The target is ThiS, a small sulfur carrier protein of thiamine biosynthesis, here from an uncultured Bilophila species.

Its sequence is: MPDPETPVPRDGRFLVDGQPHEAFMNITVNGEITVCSEGATLLDLILRLGLSPEKIVVERNRDIVPAGTFAETALQDGDSLELLQFVGGG

The binder is a nanobody of 117 residues, numbered sequentially along the chain rather than by an antibody scheme, and it starts as: QVQLVESGGGLVQAGDSLRLSCAASGRTDSILILGWFRQAPGKERERVASIIVINGVTDYADSVKGRFTISRDNAKRTLYLQMNTLKPEDTAVYYCAALARSGREYWGQGTQVTVSS

Structure prediction before any mutation:
């Protein structure tokens, strides 16, 4: 019986099966599949993308999301987002 | 499509005020964001101010906060930039811009603002 610091317990403490999965979901952002954590808000996503909430318009599933509500807008698996802002002109 | 025409630029002295206008024509019902940009010689074009059409939320570059005000008149389809306490550093060509729902950007030809000391 090899041992002691080997973490292979028979009672499942280090087993891979049955362990909690990190909860992720897929959304589409400007036509591209994007992975985010379950429970992420629209504001979380905007900030992760390096965008400023006061400079963009967001359509979620064809409805415009009011700018003041991004922090309370929970994303759901399969959401389709269009994020619109000036790129820089010509 | 959408056409934007700026007016109201000119030569003023430091400390003066100036109001720029931007007349929009064409199919403007798809416009989501309106803005003013400026470009000084030898510099990149920078955003000065913007307004989100549906809720009126504004945003300003730090260099103009408290001095410039963006506003709009929906009935006249006109965007304004009120520029107070002008400085020589505000000298630039000022552009009106519109961002459509499609992601397409429309730009005016620009109006020169020159602020002498």

The site combines the target's strand residues Val57, Glu59, Glu82 and Leu84 with loop residues Glu54 to Ile56, Arg62 to Ile64, and Gln85 to Gly89. Nothing here is tested at the bench: every structure and every effect on binding comes from a model. Each step makes one or more replacements in the binder and is compared with the baseline, the best design so far.

Is the Gly103Ala variant predicted to bind the target more strongly? Yes, it appears to. This CDR3 position only grazes target Leu84, before and after. Elsewhere, binder Arg45 gains a hydrogen bond to the backbone of target Gly88, and binder Ile54 leaves target Ile64. Alanine may steady the loop, since its own contacts explain little. This variant becomes the baseline.

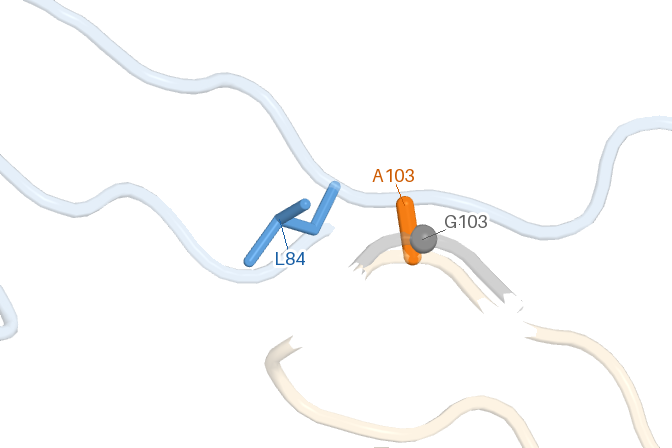
Gly103Ala near target Leu84, with the old side chain in gray, the new one in orange and the target's residues in blue. The close-ups each come from a single predicted structure, whose polar contacts are dashed; the description keeps to bonds found in a majority of the models.

Suppose Val53Leu + Ala100Gly were present. Would the model make this a poorer binder? No, a better one. Position 53 in CDR2 has no lasting target contact either way, while Gly100 in CDR3 now brushes target Leu84. Hydrophobic packing rearranges: binder Leu32 reaches target Ile64, binder Ile33 trades target Ile56 for Leu84, and binder Ile52 picks up Ile56. The binder's Arg45 loses its hydrogen bond, and its Arg47 moves away from the like charge of target Lys55. Neither replacement can take the credit alone, and both join the baseline.

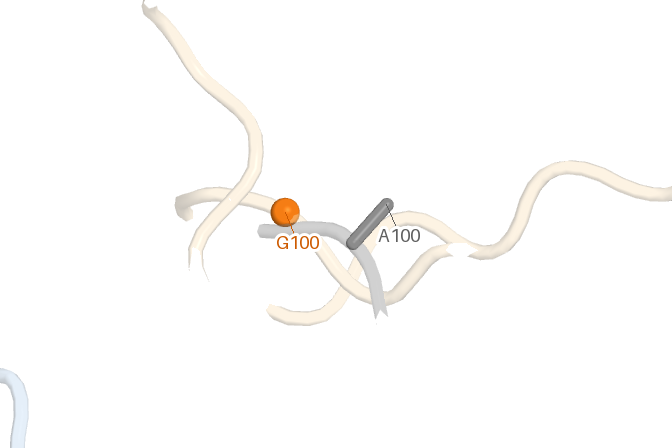
Ala100Gly, with no target residue near enough to draw.

In predicted binding, is Ser102Tyr an improvement or a regression over the baseline? An improvement. This CDR3 residue keeps its backbone hydrogen bond to target Glu59 and now also packs against target Arg62. An aromatic ring lies well against arginine, which plausibly outweighs binder Leu32 losing target Ile64. Tyr102 is carried forward.

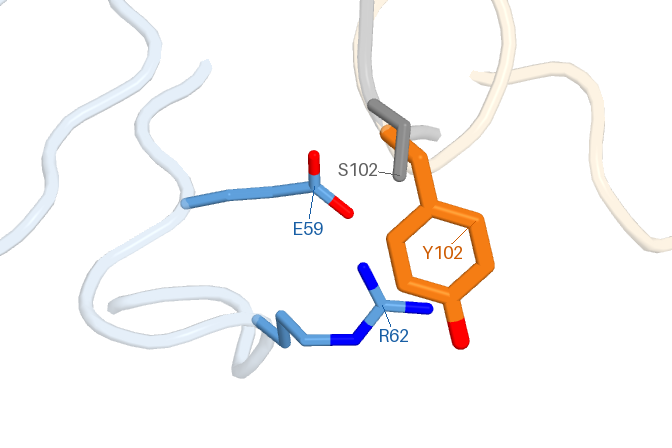
Ser102Tyr with target Glu59 and Arg62.

Is Tyr102Asp predicted to bind more strongly? No, more weakly. Both the bond to target Glu59 and the packing on Arg62 disappear, and binder Arg47 leaves target Phe86 and again sits near Lys55. Aspartate might have paired with Arg62, but it makes no stable contact, perhaps because Glu59 repels it. The baseline keeps tyrosine.

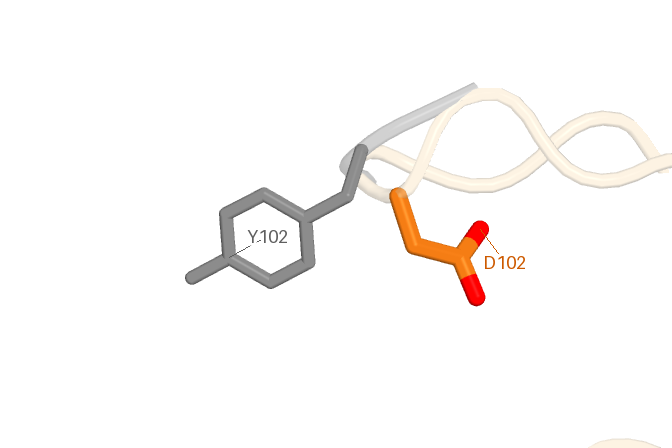
Tyr102Asp, with the old binder laid onto the new pose and no target residue near enough to draw.

With Ala97Met + Tyr102Arg, would the model give a poorer binder? Yes, a much poorer one. Met97 in CDR3 rests against target Phe86, as alanine does. Arg102 keeps the backbone bond to target Glu59 but puts a positive charge beside target Arg62. Repulsion there and crowding at 97 are both plausible, and this pair cannot separate them. Neither is kept.

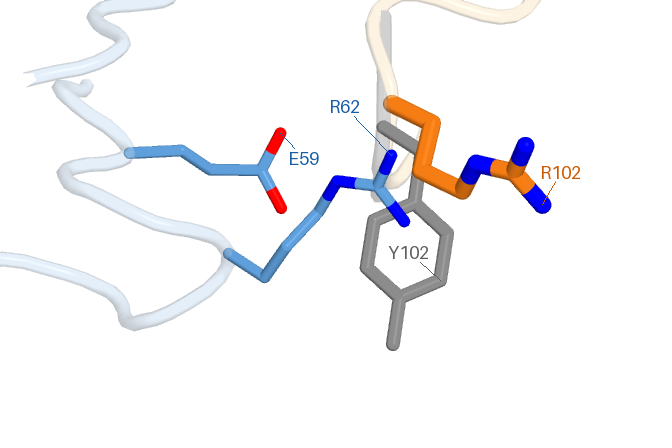
Tyr102Arg with target Glu59 and Arg62.

Is Ala98Met + Tyr102Gln a predicted improvement or a regression? A regression. CDR3 position 98 makes only glancing contact with target Phe86 as either residue. Gln102 holds the backbone bond to target Glu59 but gives up the packing on Arg62. The missing ring is a likely cause, though methionine may contribute. The baseline stands.

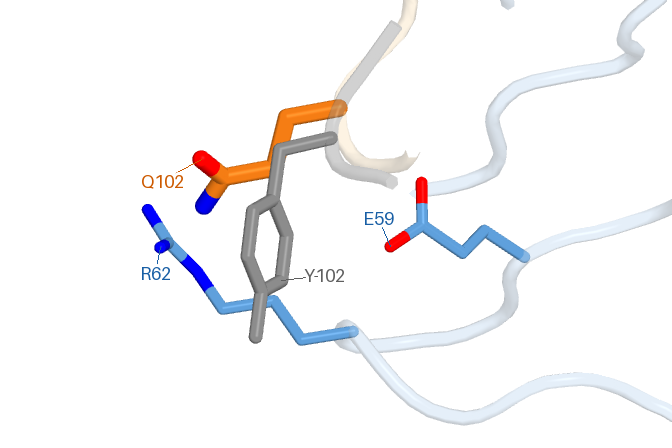
Tyr102Gln with target Glu59 and Arg62.

Does the model expect Leu99Val to bind more strongly? No, more weakly. Leucine at this CDR3 position lies against target Gln85 and Phe86, whereas valine keeps Phe86 and exchanges Gln85 for Leu84. The shorter, branched side chain probably fits this surface less well despite being hydrophobic. Leucine stays.

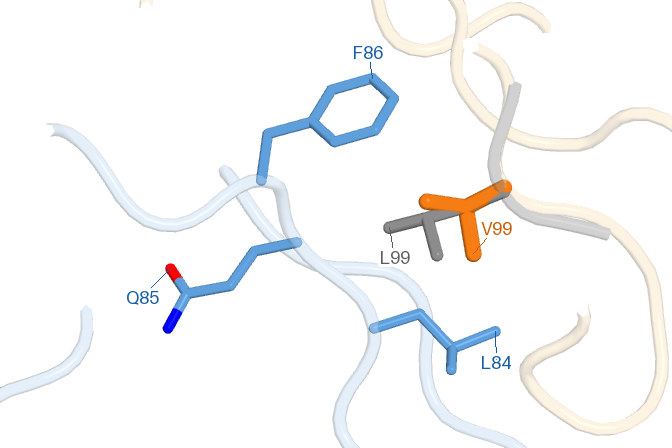
Leu99Val with target Leu84, Gln85 and Phe86.

Suppose Gly35Val were present. Would predicted binding be poorer? Yes, far poorer. Glycine in CDR1 scarcely meets target Phe86, while valine presses against it and the binder shifts position. The binder's Ile33 and Arg47 both lose Phe86, and new contacts from its Leu32 and Ile52 do not compensate. Glycine seems to leave room that the target's ring needs, and it remains in the baseline.

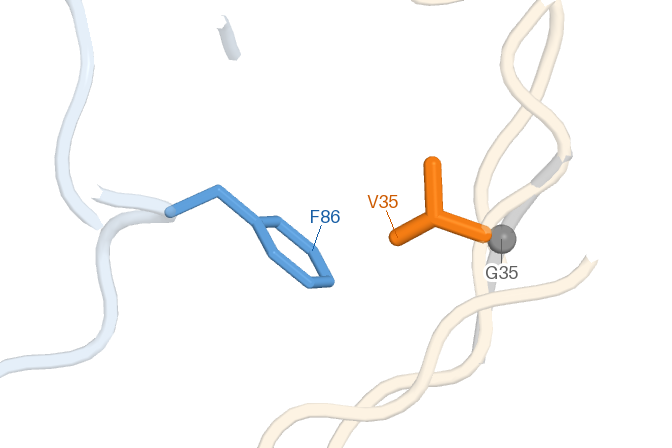
Gly35Val with target Phe86, the old binder laid onto the new pose.

In modelled binding, is Ile52Gln a gain or a loss? A loss. This CDR2 isoleucine packs against target Lys55 and Ile56. Glutamine instead touches target Val57 and hydrogen-bonds to the backbone of target Glu54. The polar bond apparently does not repay the lost nonpolar packing, and the replacement is dropped.

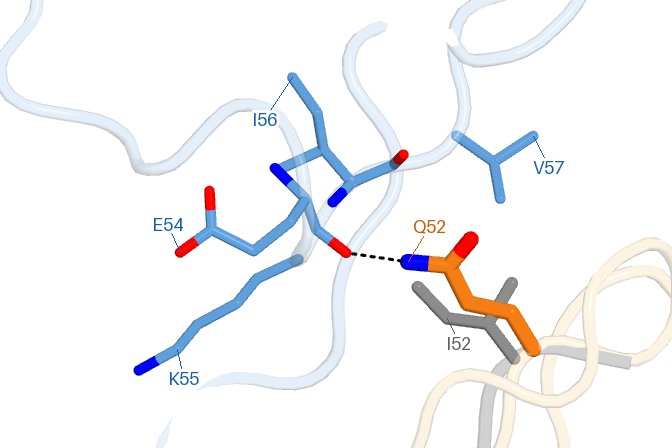
Ile52Gln with target Glu54, Lys55, Ile56 and Val57.

Is Leu99Phe predicted to bind more strongly? No, much more weakly. Where leucine sits against target Gln85 and Phe86, the variant yields no reliable placement, so its contacts cannot be read. A rigid ring may be too bulky for this space. The baseline is unchanged.

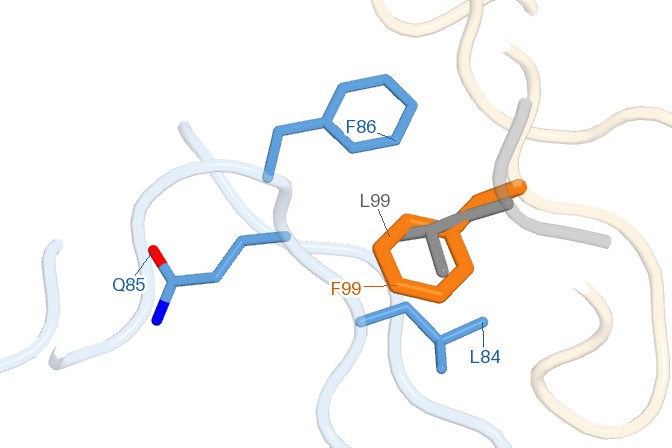
Leu99Phe with target Leu84, Gln85 and Phe86.

Would Ala97Tyr make a poorer binder in the model? Yes, a far poorer one. Tyrosine contacts target Phe86 just as alanine does, but binder Leu99 loses its own hold on that ring. This single replacement suggests that bulk at 97 disrupts the neighboring packing, which also fits the earlier pair containing Met97. Alanine stays.

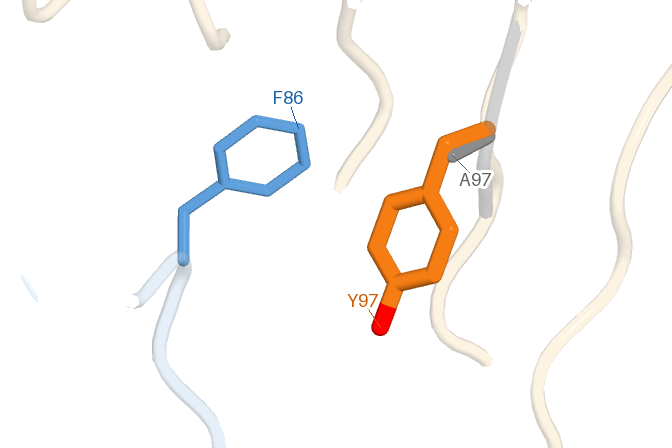
Ala97Tyr with target Phe86.

Is Ile52Thr expected to improve on the baseline or fall behind it? It falls behind. Packing against target Lys55 and Ile56 dwindles to light contact with Lys55 and Val57, although binder Asn55 gains a hydrogen bond to the backbone of target Glu54. Threonine is branched like isoleucine but probably too small and polar to stand in for it. It is not kept.

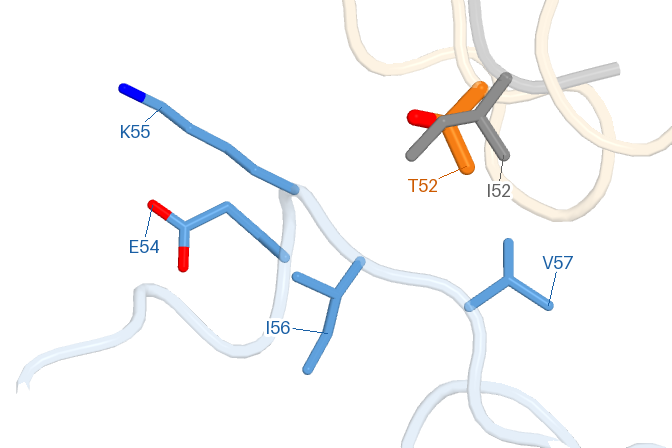
Ile52Thr with target Glu54, Lys55, Ile56 and Val57.

Is Leu53Thr + Tyr102Thr predicted to bind more strongly? No, far more weakly. Position 53 still has no regular contact, while Thr102 loses both target Glu59 and Arg62. Binder Arg47 also moves from target Phe86 to the like-charged Lys55. The pattern resembles Tyr102Asp, but an indirect effect from 53 cannot be excluded. Both are discarded.

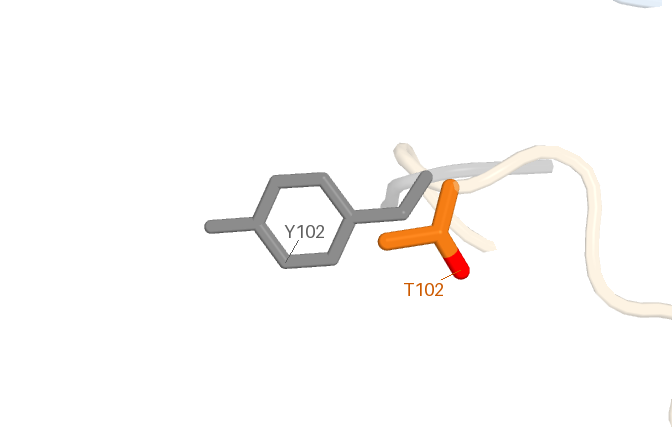
Tyr102Thr, with the old binder laid onto the new pose and no target residue near enough to draw.

Suppose Leu34Met + Leu99Ala were present. Would the predicted binding suffer? Yes, severely. In the baseline, Leu34 in CDR1 only skims target Phe86, while Leu99 packs against Gln85 and Phe86. The model cannot place the variant with confidence. Cutting back Leu99 is the likelier cause, given the other results there, but Met34 is not tested alone. Both leucines stay.

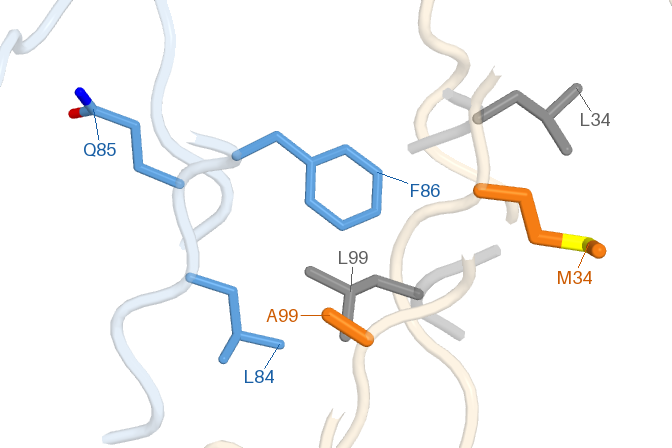
Leu34Met + Leu99Ala with target Leu84, Gln85 and Phe86.

In predicted binding, is Ile33Phe an improvement or a regression? A regression. This CDR1 isoleucine spans target Val57, Leu84 and Phe86. Phenylalanine keeps all of these and adds Ile56 and Gln85, while binder Ile52 loses Ile56. The ring may displace its neighbor, and touching more residues need not mean a better fit. The baseline retains isoleucine.

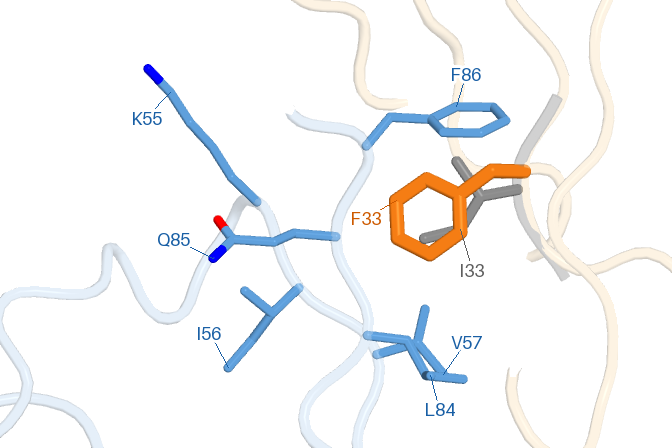
Ile33Phe with target Ile56, Val57, Leu84, Gln85 and Phe86.

Does the model have Gly35Arg + Tyr102Gly binding more strongly? No, much more weakly. The pair puts a long, charged side chain where glycine borders target Phe86 and removes the ring that lies against target Arg62. No dependable pose emerges, and either change could be responsible. Neither is carried forward.

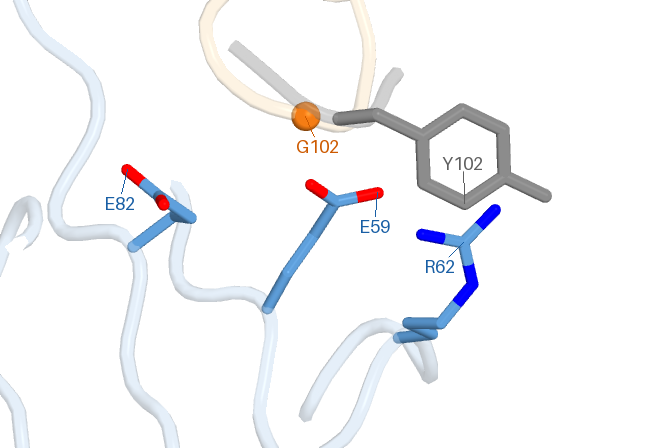
Tyr102Gly with target Glu59, Arg62 and Glu82, the variant laid onto the earlier design's pose.

With Ile52Phe, would the nanobody be a poorer binder in the model? Yes, by a wide margin. Phenylalanine packs against the same target residues, Lys55 and Ile56, while binder Arg47 loses target Phe86. The contacts hardly account for so large a drop. Together with the glutamine and threonine results, it suggests that shape matters here as well as hydrophobicity. Ile52 stays.

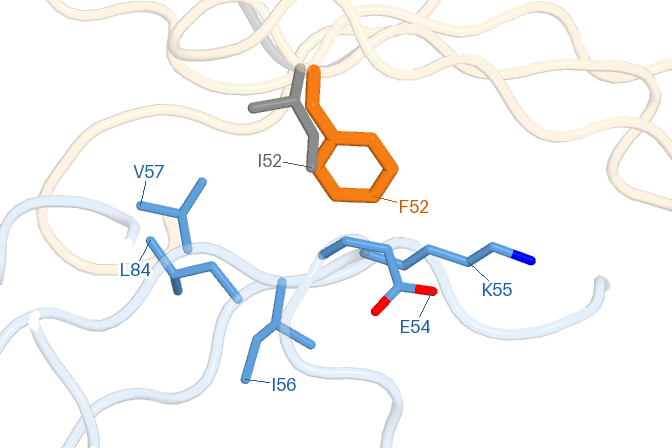
Ile52Phe with target Glu54, Lys55, Ile56, Val57 and Leu84.

Is Leu99Ile + Arg101Phe a predicted gain or a loss? A loss. Ile99 keeps target Gln85 and Phe86 and adds Leu84. Arg101 in CDR3 forms a salt bridge with target Glu59, hydrogen-bonds to the backbone of Arg62 and packs against Ile64, whereas phenylalanine merely brushes Glu59 and Ile64. Losing the polar interactions probably matters, although the two effects are not separated. The baseline holds.

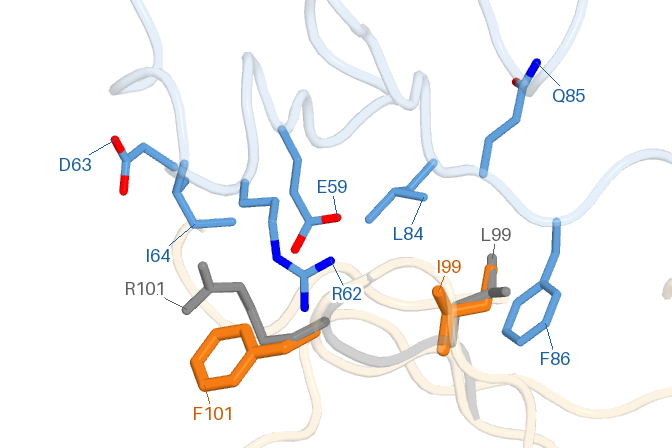
Leu99Ile + Arg101Phe with target Glu59, Arg62, Ile64, Leu84, Gln85 and Phe86.

Is Gly35Arg alone predicted to bind more strongly? No, far more weakly. Glycine's light contact with target Phe86 gives way to a complex the model cannot settle on. Arginine is therefore enough to do this even with Tyr102 intact, and, as with valine, lack of room is the likely reason. It is not kept.

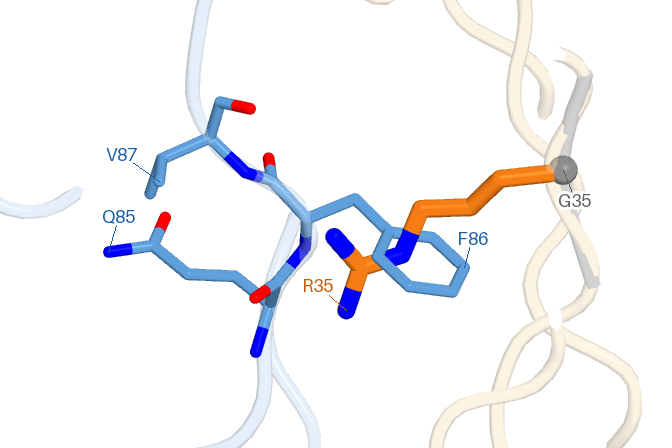
Gly35Arg with target Gln85, Phe86 and Val87, the variant laid onto the earlier design's pose.

The best design overall carries Val53Leu + Ala100Gly + Ser102Tyr + Gly103Ala. It is predicted to bind far better than the starting nanobody, though its modelled interface is only moderately certain.

Its sequence is: QVQLVESGGGLVQAGDSLRLSCAASGRTDSILILGWFRQAPGKERERVASIILINGVTDYADSVKGRFTISRDNAKRTLYLQMNTLKPEDTAVYYCAALGRYAREYWGQGTQVTVSS

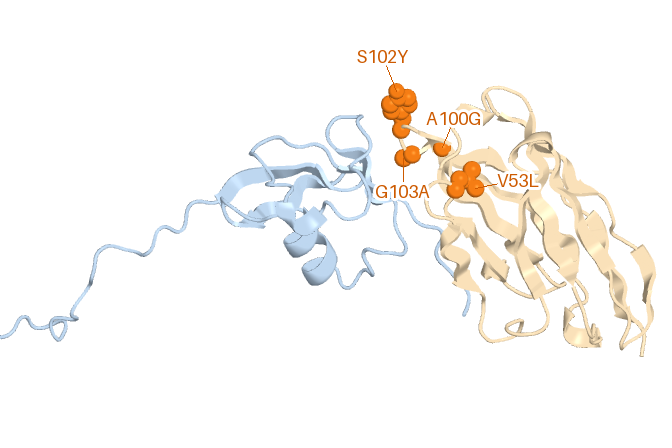
The whole final complex, with the target in pale blue, the binder in pale orange and the side chains that differ from the start as orange spheres.

The predictions favor a close hydrophobic fit around target Phe86, supplied by the binder's Ile33, Phe37, Ala97, Leu99 and the nonpolar stem of Arg47, with Gly35 leaving room. They prefer leucine at 99 and mid-sized aliphatic side chains at 33 and 52, the latter against target Lys55 and Ile56. At the charged edges, the modelled binder pairs its Asp59 with target Lys55 and its Arg101 with target Glu59, and lays the ring of Tyr102 against target Arg62. The predictions argue against a side chain at 35, bulk at 97, aromatic rings at 33, 52 or 99, polar residues at 52, and giving up the tyrosine at 102.